# Side-chain changes in an antibody Fv against a peptidylprolyl isomerase

The starting design is an antibody Fv, made of a heavy chain (HC) and a light chain (LC), that sits with its CDR-H3 loop against an aromatic patch of a peptidylprolyl isomerase.

Target: MGVTKKTLSPGSGAQPKPGDTVTIEYTGYLKDPSKPDGKGQKFDSSVGRGDFVVKIGVGQVIKGWDEGVTQMKVGEKATLDISSDYAYGSKGFTGHIPPNADLIFDVQLKNVK

Starting design: VH: QVQLQESGPGLVKPSETLSLTCTVSGFSMNGLHIHWVRQAPGKGLEWLGVISVEGTTDYNTPFTSRLTISVDTSKNQFSLKLSSVTAADTAVYYCARMTFMYFDHWGQGTLVTVSS VL: EIVLTQSPDFQSVTPKEKVTITCRASQSVGLNLHWYQQKPDQSPKLLIKHADFSESGIPSRFSGSGSGTDFTLTINSLEAEDAATYYCQQADGEPVTFGQGTKLEIK

In silico complex, binder last:
Amino acid sequence: MGVTKKTLSPGSGAQPKPGDTVTIEYTGYLKDPSKPDGKGQKFDSSVGRGDFVVKIGVGQVIKGWDEGVTQMKVGEKATLDISSDYAYGSKGFTGHIPPNADLIFDVQLKNVK
Amino acid sequence: QVQLQESGPGLVKPSETLSLTCTVSGFSMNGLHIHWVRQAPGKGLEWLGVISVEGTTDYNTPFTSRLTISVDTSKNQFSLKLSSVTAADTAVYYCARMTFMYFDHWGQGTLVTVSS
Amino acid sequence: EIVLTQSPDFQSVTPKEKVTITCRASQSVGLNLHWYQQKPDQSPKLLIKHADFSESGIPSRFSGSGSGTDFTLTINSLEAEDAATYYCQQADGEPVTFGQGTKLEIK
């Protein structure tokens, strides 16, 4: 289990290291194998509200992002397929993600500082 | 520009139902969860509950019998109803968006006073 | 329920001083502790997310630290405009909870 990254559009810029600040556009889905590309219910998106800025690789986001985004290059668009133990686990995320949910994220890495 | 705007009557009589609306503009409703938080005058912040755009709710335990949160996606609106109000329900009421366990957008708040 | 206890409840401070506010959680929240500033008659404003990451546009004099149960918000060289009430918040456990608040006033 863990995270699997599938590149949708390659990037050419810097690759983030743990502790770097990344700028990300994302859309998150509950994984549903019965749906196209496994994308079930959308539970969050940065599209239309401004990009998400955070330190990567240091536990400020779910483990699937820490491991998946550090494999990306600036400009890259990718899908991250994340098992629940690399996401919100048995706790879930109050009102957003049920316990033991696997997740799919579409992500674009826009910048690394 | 993302905006959340609370509206509703500023004065509600005891035992009646408090009814508020949160209007969302400047971003997609897809995947949106709206939280309601209130603050009694001079007091701290109290979480009331959350609703998804699909209508799934979760309420803070003290409010489960009196609180209804709903959504009308055709109007980009979320609504809060709190029944059987008392003076203890006098507060500024906020709607807010949560991202990764923190609130990144808040409405301006609307004061509701419960008084005869 | 995860109770967040802030200290102090109130502090009267002089401009240019260093101010430290603490937040203690009754259970570990990992790094999922966030800080807000609320000025009179305004809605809360996010300052620090995930213990130590400053929100865009926040002055560099604000910083956060901590993990698990013990967290600190520091204002290094207070400005008059920083007079406000400060709240910590978690959503790691149900329900979402806030600290009771720390009010800073200017001497």
């Amino acid at each position: 289990m863990g995270v699997t990254k599938k590149t949708l559009s390659p990037g050419s810029g810097a690759q983030p290291k743990p502790g770097d600040t990344v700028t990300i556009e994302y859309t998150g889905y509950l994984k549903d194998p019965s749906k196209p590309d496994g994308k079930g219910q959308k539970f969050d998106s940065s599209v239309g509200r401004g990009d998400f800025v955070v330190k990567i690789g240091v536990g400020q986001v779910i483990k699937g992002w820490d491991e998946g985004v550090t494999q990306m290059k600036v400009g890259e668009k990718a899908t991250l397929d994340i098992s629940s133990d690399y996401a919100y686990g048995s706790k879930g995320f109050t009102g957003h993600i049920p316990p033991n949910a696997d997740l799919i994220f579409d992500v674009q890495l826009k910048n690394v500082k | 520009q993302v905006q959340l705007q609370e509206s509703g009557p500023g004065l509600v009589k005891p035992s009646e139902t408090l009814s508020l609306t949160c209007t969302v503009s400047g971003f997609s409703m897809n995947g949106l969860h709206i939280h309601w938080v209130r603050q009694a005058p001079g007091k701290g912040l109290e979480w009331l509950g959350v609703i998804s755009v699909e209508g799934t709710t979760d309420y803070n335990t003290p409010f489960t019998s009196r609180l209804t949160i709903s959504v009308d996606t055709s109007k980009n609106q979320f609504s809060l109803k709190l029944s059987s109000v008392t003076a203890a329900d006098t507060a500024v009421y906020y709607c807010a968006r949560m991202t990764f366990m923190y609130f990144d957008h808040w409405g301006q708040g609307t004061l509701v006073t419960v008084s005869s | 329920e995860i109770v967040l206890t802030q200290s102090p409840d109130f502090q009267s401070v002089t401009p240019k001083e260093k101010v430290t506010i603490t937040c203690r959680a009754s259970q570990s929240v990992g790094l999922n502790l966030h800080w807000y500033q609320q000025k009179p008659d305004q809605s809360p404003k996010l300052l620090i997310k995930h213990a130590d990451f400053s929100e865009s546009g926040i002055p560099s004099r604000f910083s956060g630290s901590g993990s698990g149960t013990d967290f600190t918000l520091t204002i290094n060289s207070l400005e008059a405009e920083d007079a406000a009430t400060y709240y910590c918040q978690q959503a790691d456990g149900e329900p979402v909870t806030f600290g009771q608040g720390t009010k800073l006033e200017i001497k």

All structures and binding outcomes here are computed predictions, not measurements. Numbering is sequential along each chain, and residues without an HC or LC label belong to the target.

At the centre, HC F100 lies against Y26, F52 and W65, and HC M101 against Y88 and F93. CDR-H1 meets K42, F43 and H96, while CDR-L2 covers the strand from V53 to K55. CDR-L3 reaches the loop carrying K91 and T94.

## Trial 1: HC H33N

HC H33N scores level with the starting design. In CDR-H1, the histidine touches F43 and H96 and hydrogen-bonds to the G95 backbone. Asparagine keeps that bond and trades the F43 contact for a hydrogen bond to H96, while HC T99 gains bonds to Y26 and D44. Gains and losses may cancel, and the change is not kept.

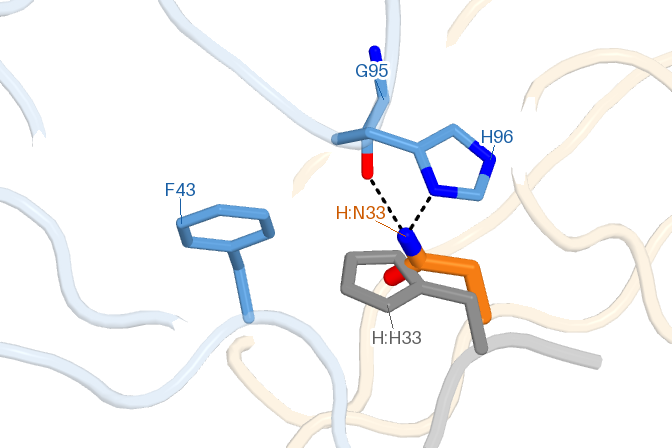
HC H33N beside F43, G95 and H96, with the old side chain gray, the new one orange and target residues blue. In every panel, a dashed line is a polar contact in that particular model; a bond that most other predictions lack is treated as absent in the text.

## Trial 2: HC G31Y and HC D104R

Together, HC G31Y and HC D104R are predicted to weaken binding. The glycine only grazes K42, F43 and D44, while the aspartate forms a salt bridge with R49. The variant cannot be placed reliably, so crowding by tyrosine and repulsion between arginines are only possible explanations.

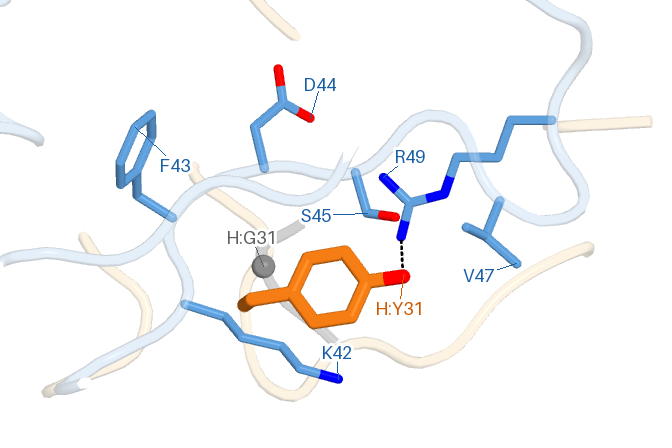
HC G31Y with K42, F43, D44 and R49.

## Trial 3: HC H35N

HC H35N scores below the starting design. The histidine hydrogen-bonds to H96. The shorter asparagine may fail to reach that partner, although its position is uncertain.

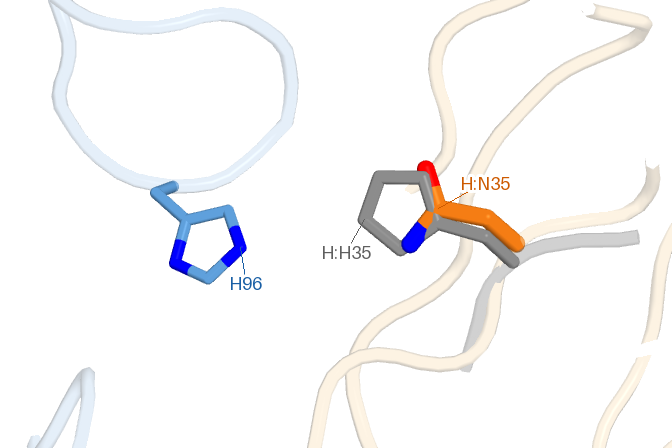
HC H35N with H96.

## Trial 4: HC Y102F and LC F53Y

Computed binding goes down with HC Y102F and LC F53Y. One change removes a hydroxyl from the ring against F52, and the other adds one to the ring covering T21, V53, V54 and K55. With no dependable model of the pair, this trial cannot separate their effects.

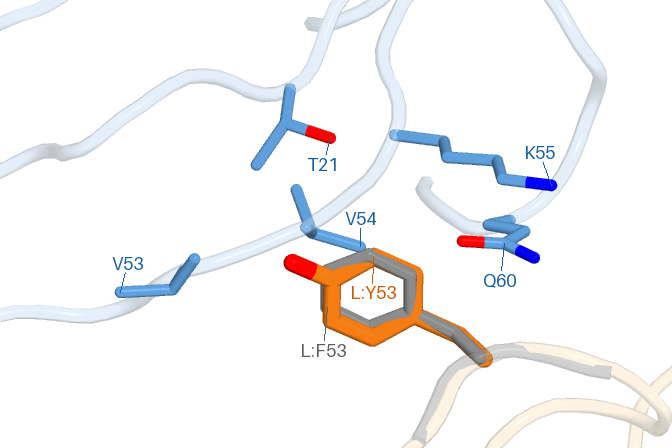
LC F53Y near T21, V53, V54 and K55, with the variant laid onto the earlier design's pose.

## Trial 5: LC V96P

LC V96P is predicted to stabilize the complex greatly. Valine makes no lasting target contact, whereas proline rests against T94. Its ring also restricts the backbone, which may hold CDR-L3 in a suitable shape. HC T99 gains hydrogen bonds to Y26 and D44, though these brought no net benefit in trial 1. This variant becomes the best design so far.

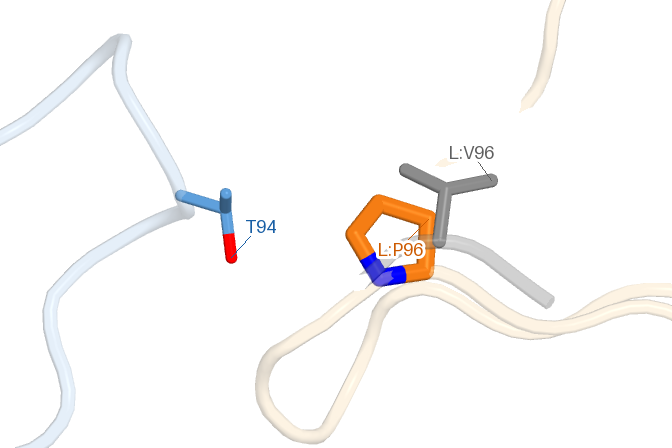
LC V96P with T94.

## Trial 6: HC N30D

Computed binding goes up with HC N30D. Asparagine lies against K42, and the similarly sized aspartate keeps that contact while adding a salt bridge, the likely source of the gain. Its backbone also hydrogen-bonds to R49, and HC H33 gains a bond to the F43 backbone. The change is carried forward with LC P96.

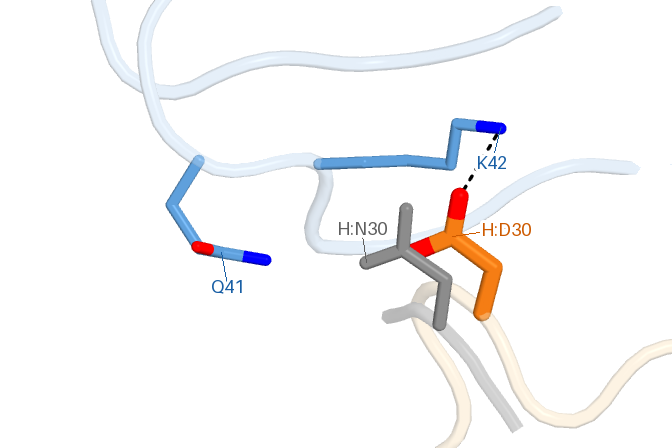
HC N30D with Q41 and K42.

## Trial 7: HC D30L and LC N32T

The pair HC D30L and LC N32T scores far below the best design so far. Leucine cannot form the salt bridge to K42, while the original LC N32 only brushes Q60. The lost charge is a plausible cause, but the variant has no reliable placement and neither change is tested alone.

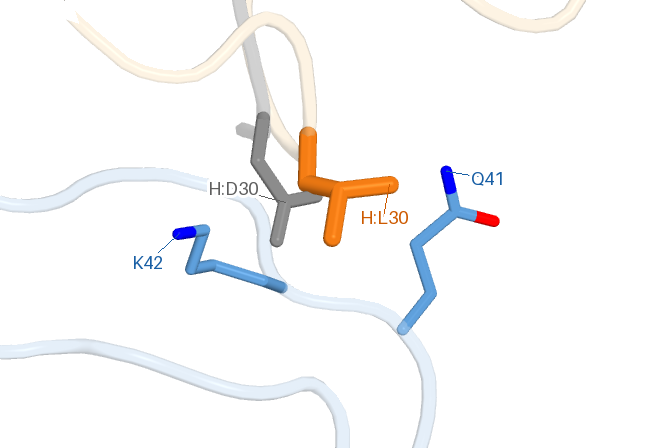
HC D30L with Q41 and K42.

## Trial 8: LC F53M

LC F53M is predicted to weaken binding sharply. Methionine preserves the contacts with V53, V54 and K55 but loses T21. A flat, rigid ring probably covers this strand surface better than a flexible chain.

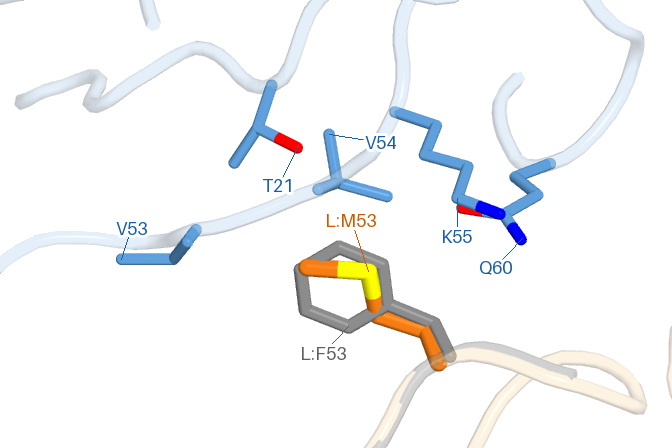
LC F53M with T21, V53, V54 and K55.

## Trial 9: LC L31Q

By the score, LC L31Q is far inferior. In CDR-L1, leucine nestles against G59 and Q60, whereas glutamine hydrogen-bonds to Q60 and the V58 backbone. Polar groups must shed water to form such bonds, which may leave too little gain to replace the nonpolar packing.

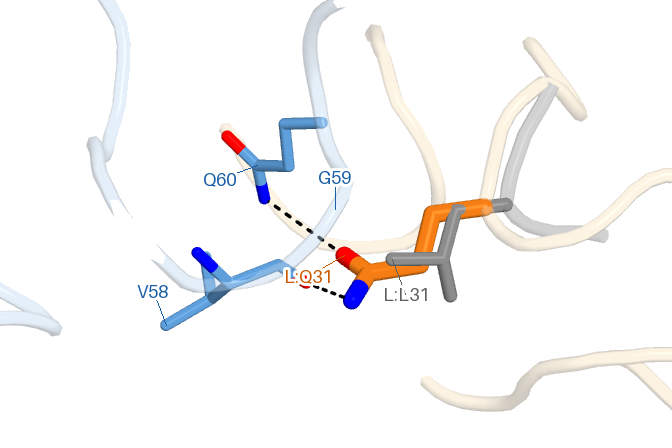
LC L31Q with V58, G59 and Q60.

## Trial 10: LC F53Y

On its own, LC F53Y is predicted to destabilize the complex severely. No trustworthy arrangement emerges, but the surface from T21 to K55 that phenylalanine covers may lack room or a partner for a hydroxyl. Together with trial 8, this suggests a need for both ring shape and a nonpolar edge.

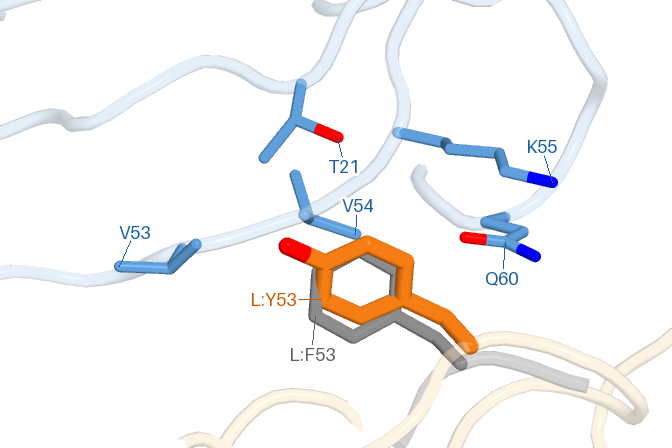
LC F53Y with T21, V53, V54 and K55.

## Trial 11: HC T99D

Computed binding goes down steeply with HC T99D. In CDR-H3, threonine hydrogen-bonds to Y26 and D44. The new geometry is uncertain, but aspartate lacks the donor hydroxyl and would probably be repelled by D44, despite the nearby R49.

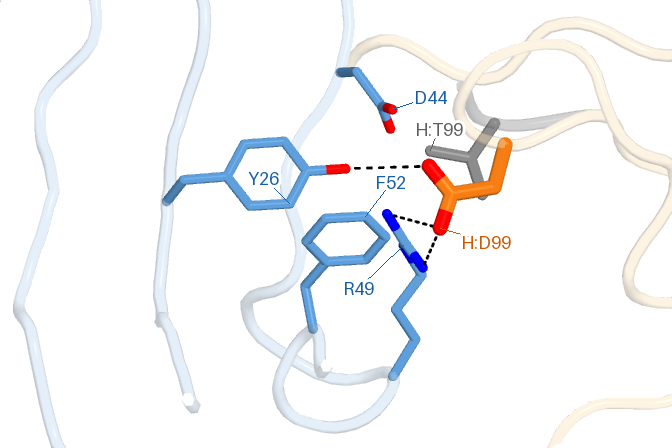
HC T99D with Y26, D44, R49 and F52.

## Trial 12: HC D30N and LC P96S

Combining HC D30N with LC P96S scores far below the best design so far. Asparagine still touches K42 but loses the salt bridge, and serine gives up the T94 contact. HC T99 also loses its bonds to Y26 and D44. New contacts elsewhere, including HC L32 with R49 and LC A91 with F93, evidently do not compensate. Trials 5 and 6 suggest that both changes could contribute.

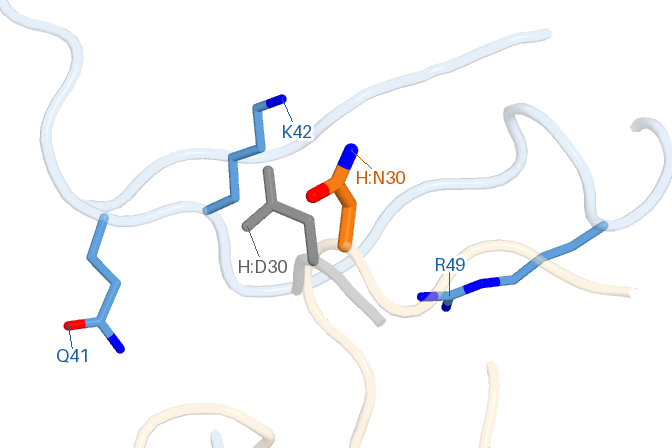
HC D30N with Q41, K42 and R49.

## Trial 13: HC H33Q

HC H33Q is predicted to weaken binding greatly. Histidine lies against F43 and H96 and bonds to the backbones of F43 and G95, while glutamine cannot be placed with confidence. Since asparagine was tolerated in the starting design, ring loss alone is an incomplete explanation. Glutamine's extra length and flexibility may matter, or the site may now be more demanding.

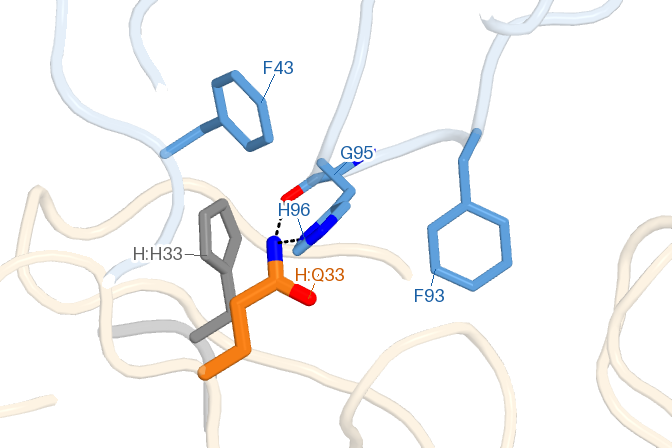
HC H33Q with F43, F93, G95 and H96.

## Trial 14: HC L32H

HC L32H is far inferior by the score. Leucine makes only glancing contact with R49, and the variant has no dependable model, so the contacts do not explain the loss. The leucine may help support the shape of CDR-H1.

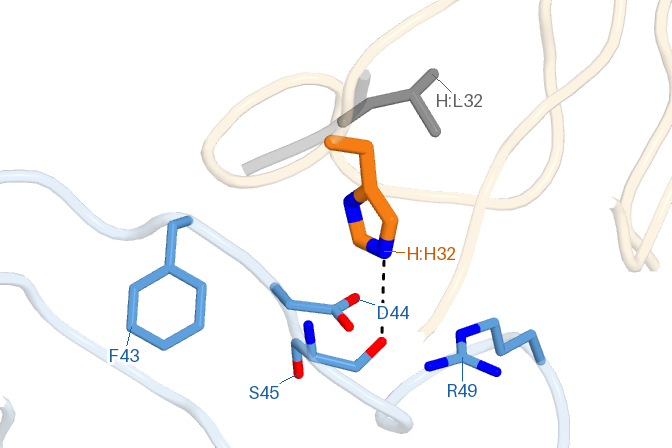
HC L32H with F43, D44, S45 and R49.

## Trial 15: HC D58A and HC Y102F

HC D58A with HC Y102F is predicted to strengthen binding. In CDR-H2, aspartate skims T94 and G95, and alanine skims only T94. Phenylalanine meets F52 as tyrosine did. Removing polar groups that lack target partners may lower the cost of shedding water, but the contacts show no clear cause and neither change can be credited alone. Both are carried forward.

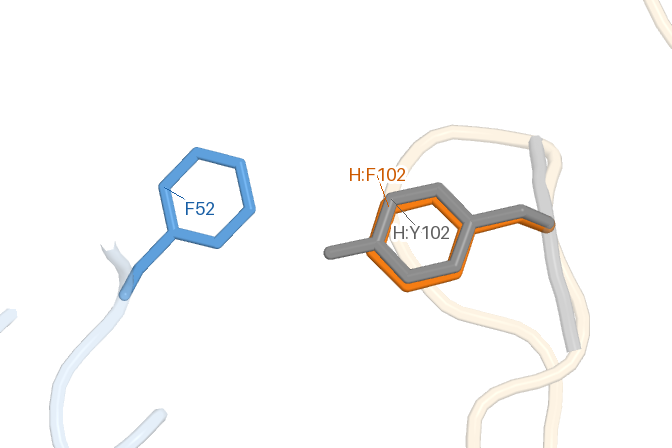
HC Y102F with F52.

## Trial 16: HC H33F and LC E94F

With HC H33F and LC E94F, computed binding goes down sharply. HC F33 still touches F43 and H96 but loses the bonds to the F43 and G95 backbones. LC F94 contacts T94 as glutamate did. HC T99 switches from Y26 and D44 to R49, which gains a salt bridge with HC D104 and loses its bond to HC D30. This disturbed network may explain the drop, though either change could be responsible.

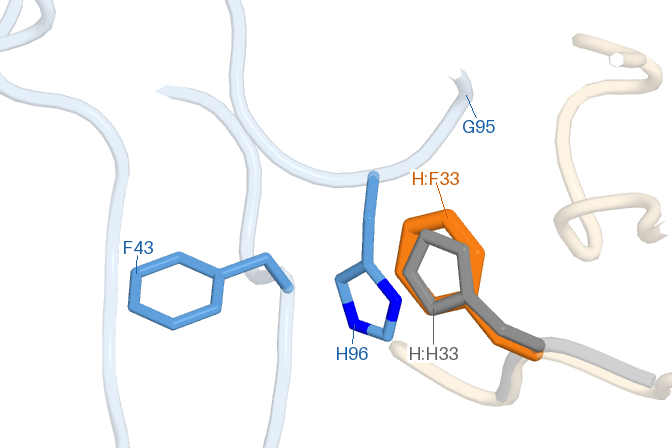
HC H33F with F43, G95 and H96.

## The final design

The best design overall comes from trial 15. It carries HC N30D, HC D58A, HC Y102F and LC V96P, scores far above the start and has a confidently predicted interface.

Final design: VH: QVQLQESGPGLVKPSETLSLTCTVSGFSMDGLHIHWVRQAPGKGLEWLGVISVEGTTAYNTPFTSRLTISVDTSKNQFSLKLSSVTAADTAVYYCARMTFMFFDHWGQGTLVTVSS VL: EIVLTQSPDFQSVTPKEKVTITCRASQSVGLNLHWYQQKPDQSPKLLIKHADFSESGIPSRFSGSGSGTDFTLTINSLEAEDAATYYCQQADGEPPTFGQGTKLEIK

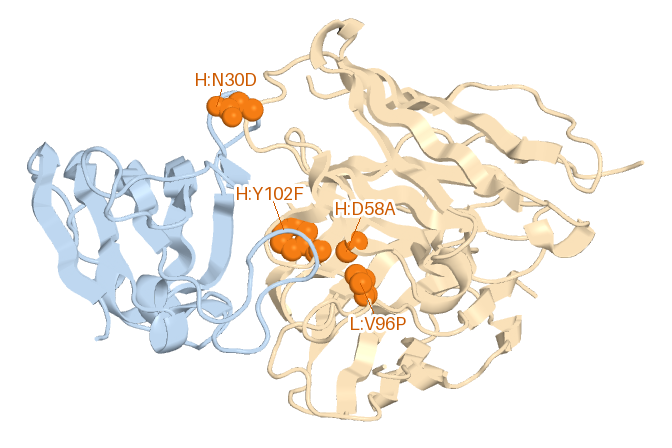
The final complex, with the target pale blue, the binder pale orange and side chains that differ from the start as orange spheres.

## What this target wants from a binder

The predictions favor a nonpolar centre, with HC F100, M101 and F102 against the target's aromatic residues, although the first two were never varied. Beside it, they favor phenylalanine at LC 53 over T21 and the V53 strand, leucine at LC 31 against G59 and Q60, and proline at LC 96 against T94.

The preferred polar residues have specific partners: aspartate at HC 30 for K42, threonine at HC 99 for Y26 and D44, histidine at HC 35 for H96, and a compact hydrogen-bonding side chain at HC 33 for the G95 backbone.

The predictions argue against an acid beside D44, methionine or tyrosine at LC 53, glutamine at HC 33, and polar replacements for the leucines at LC 31 and HC 32.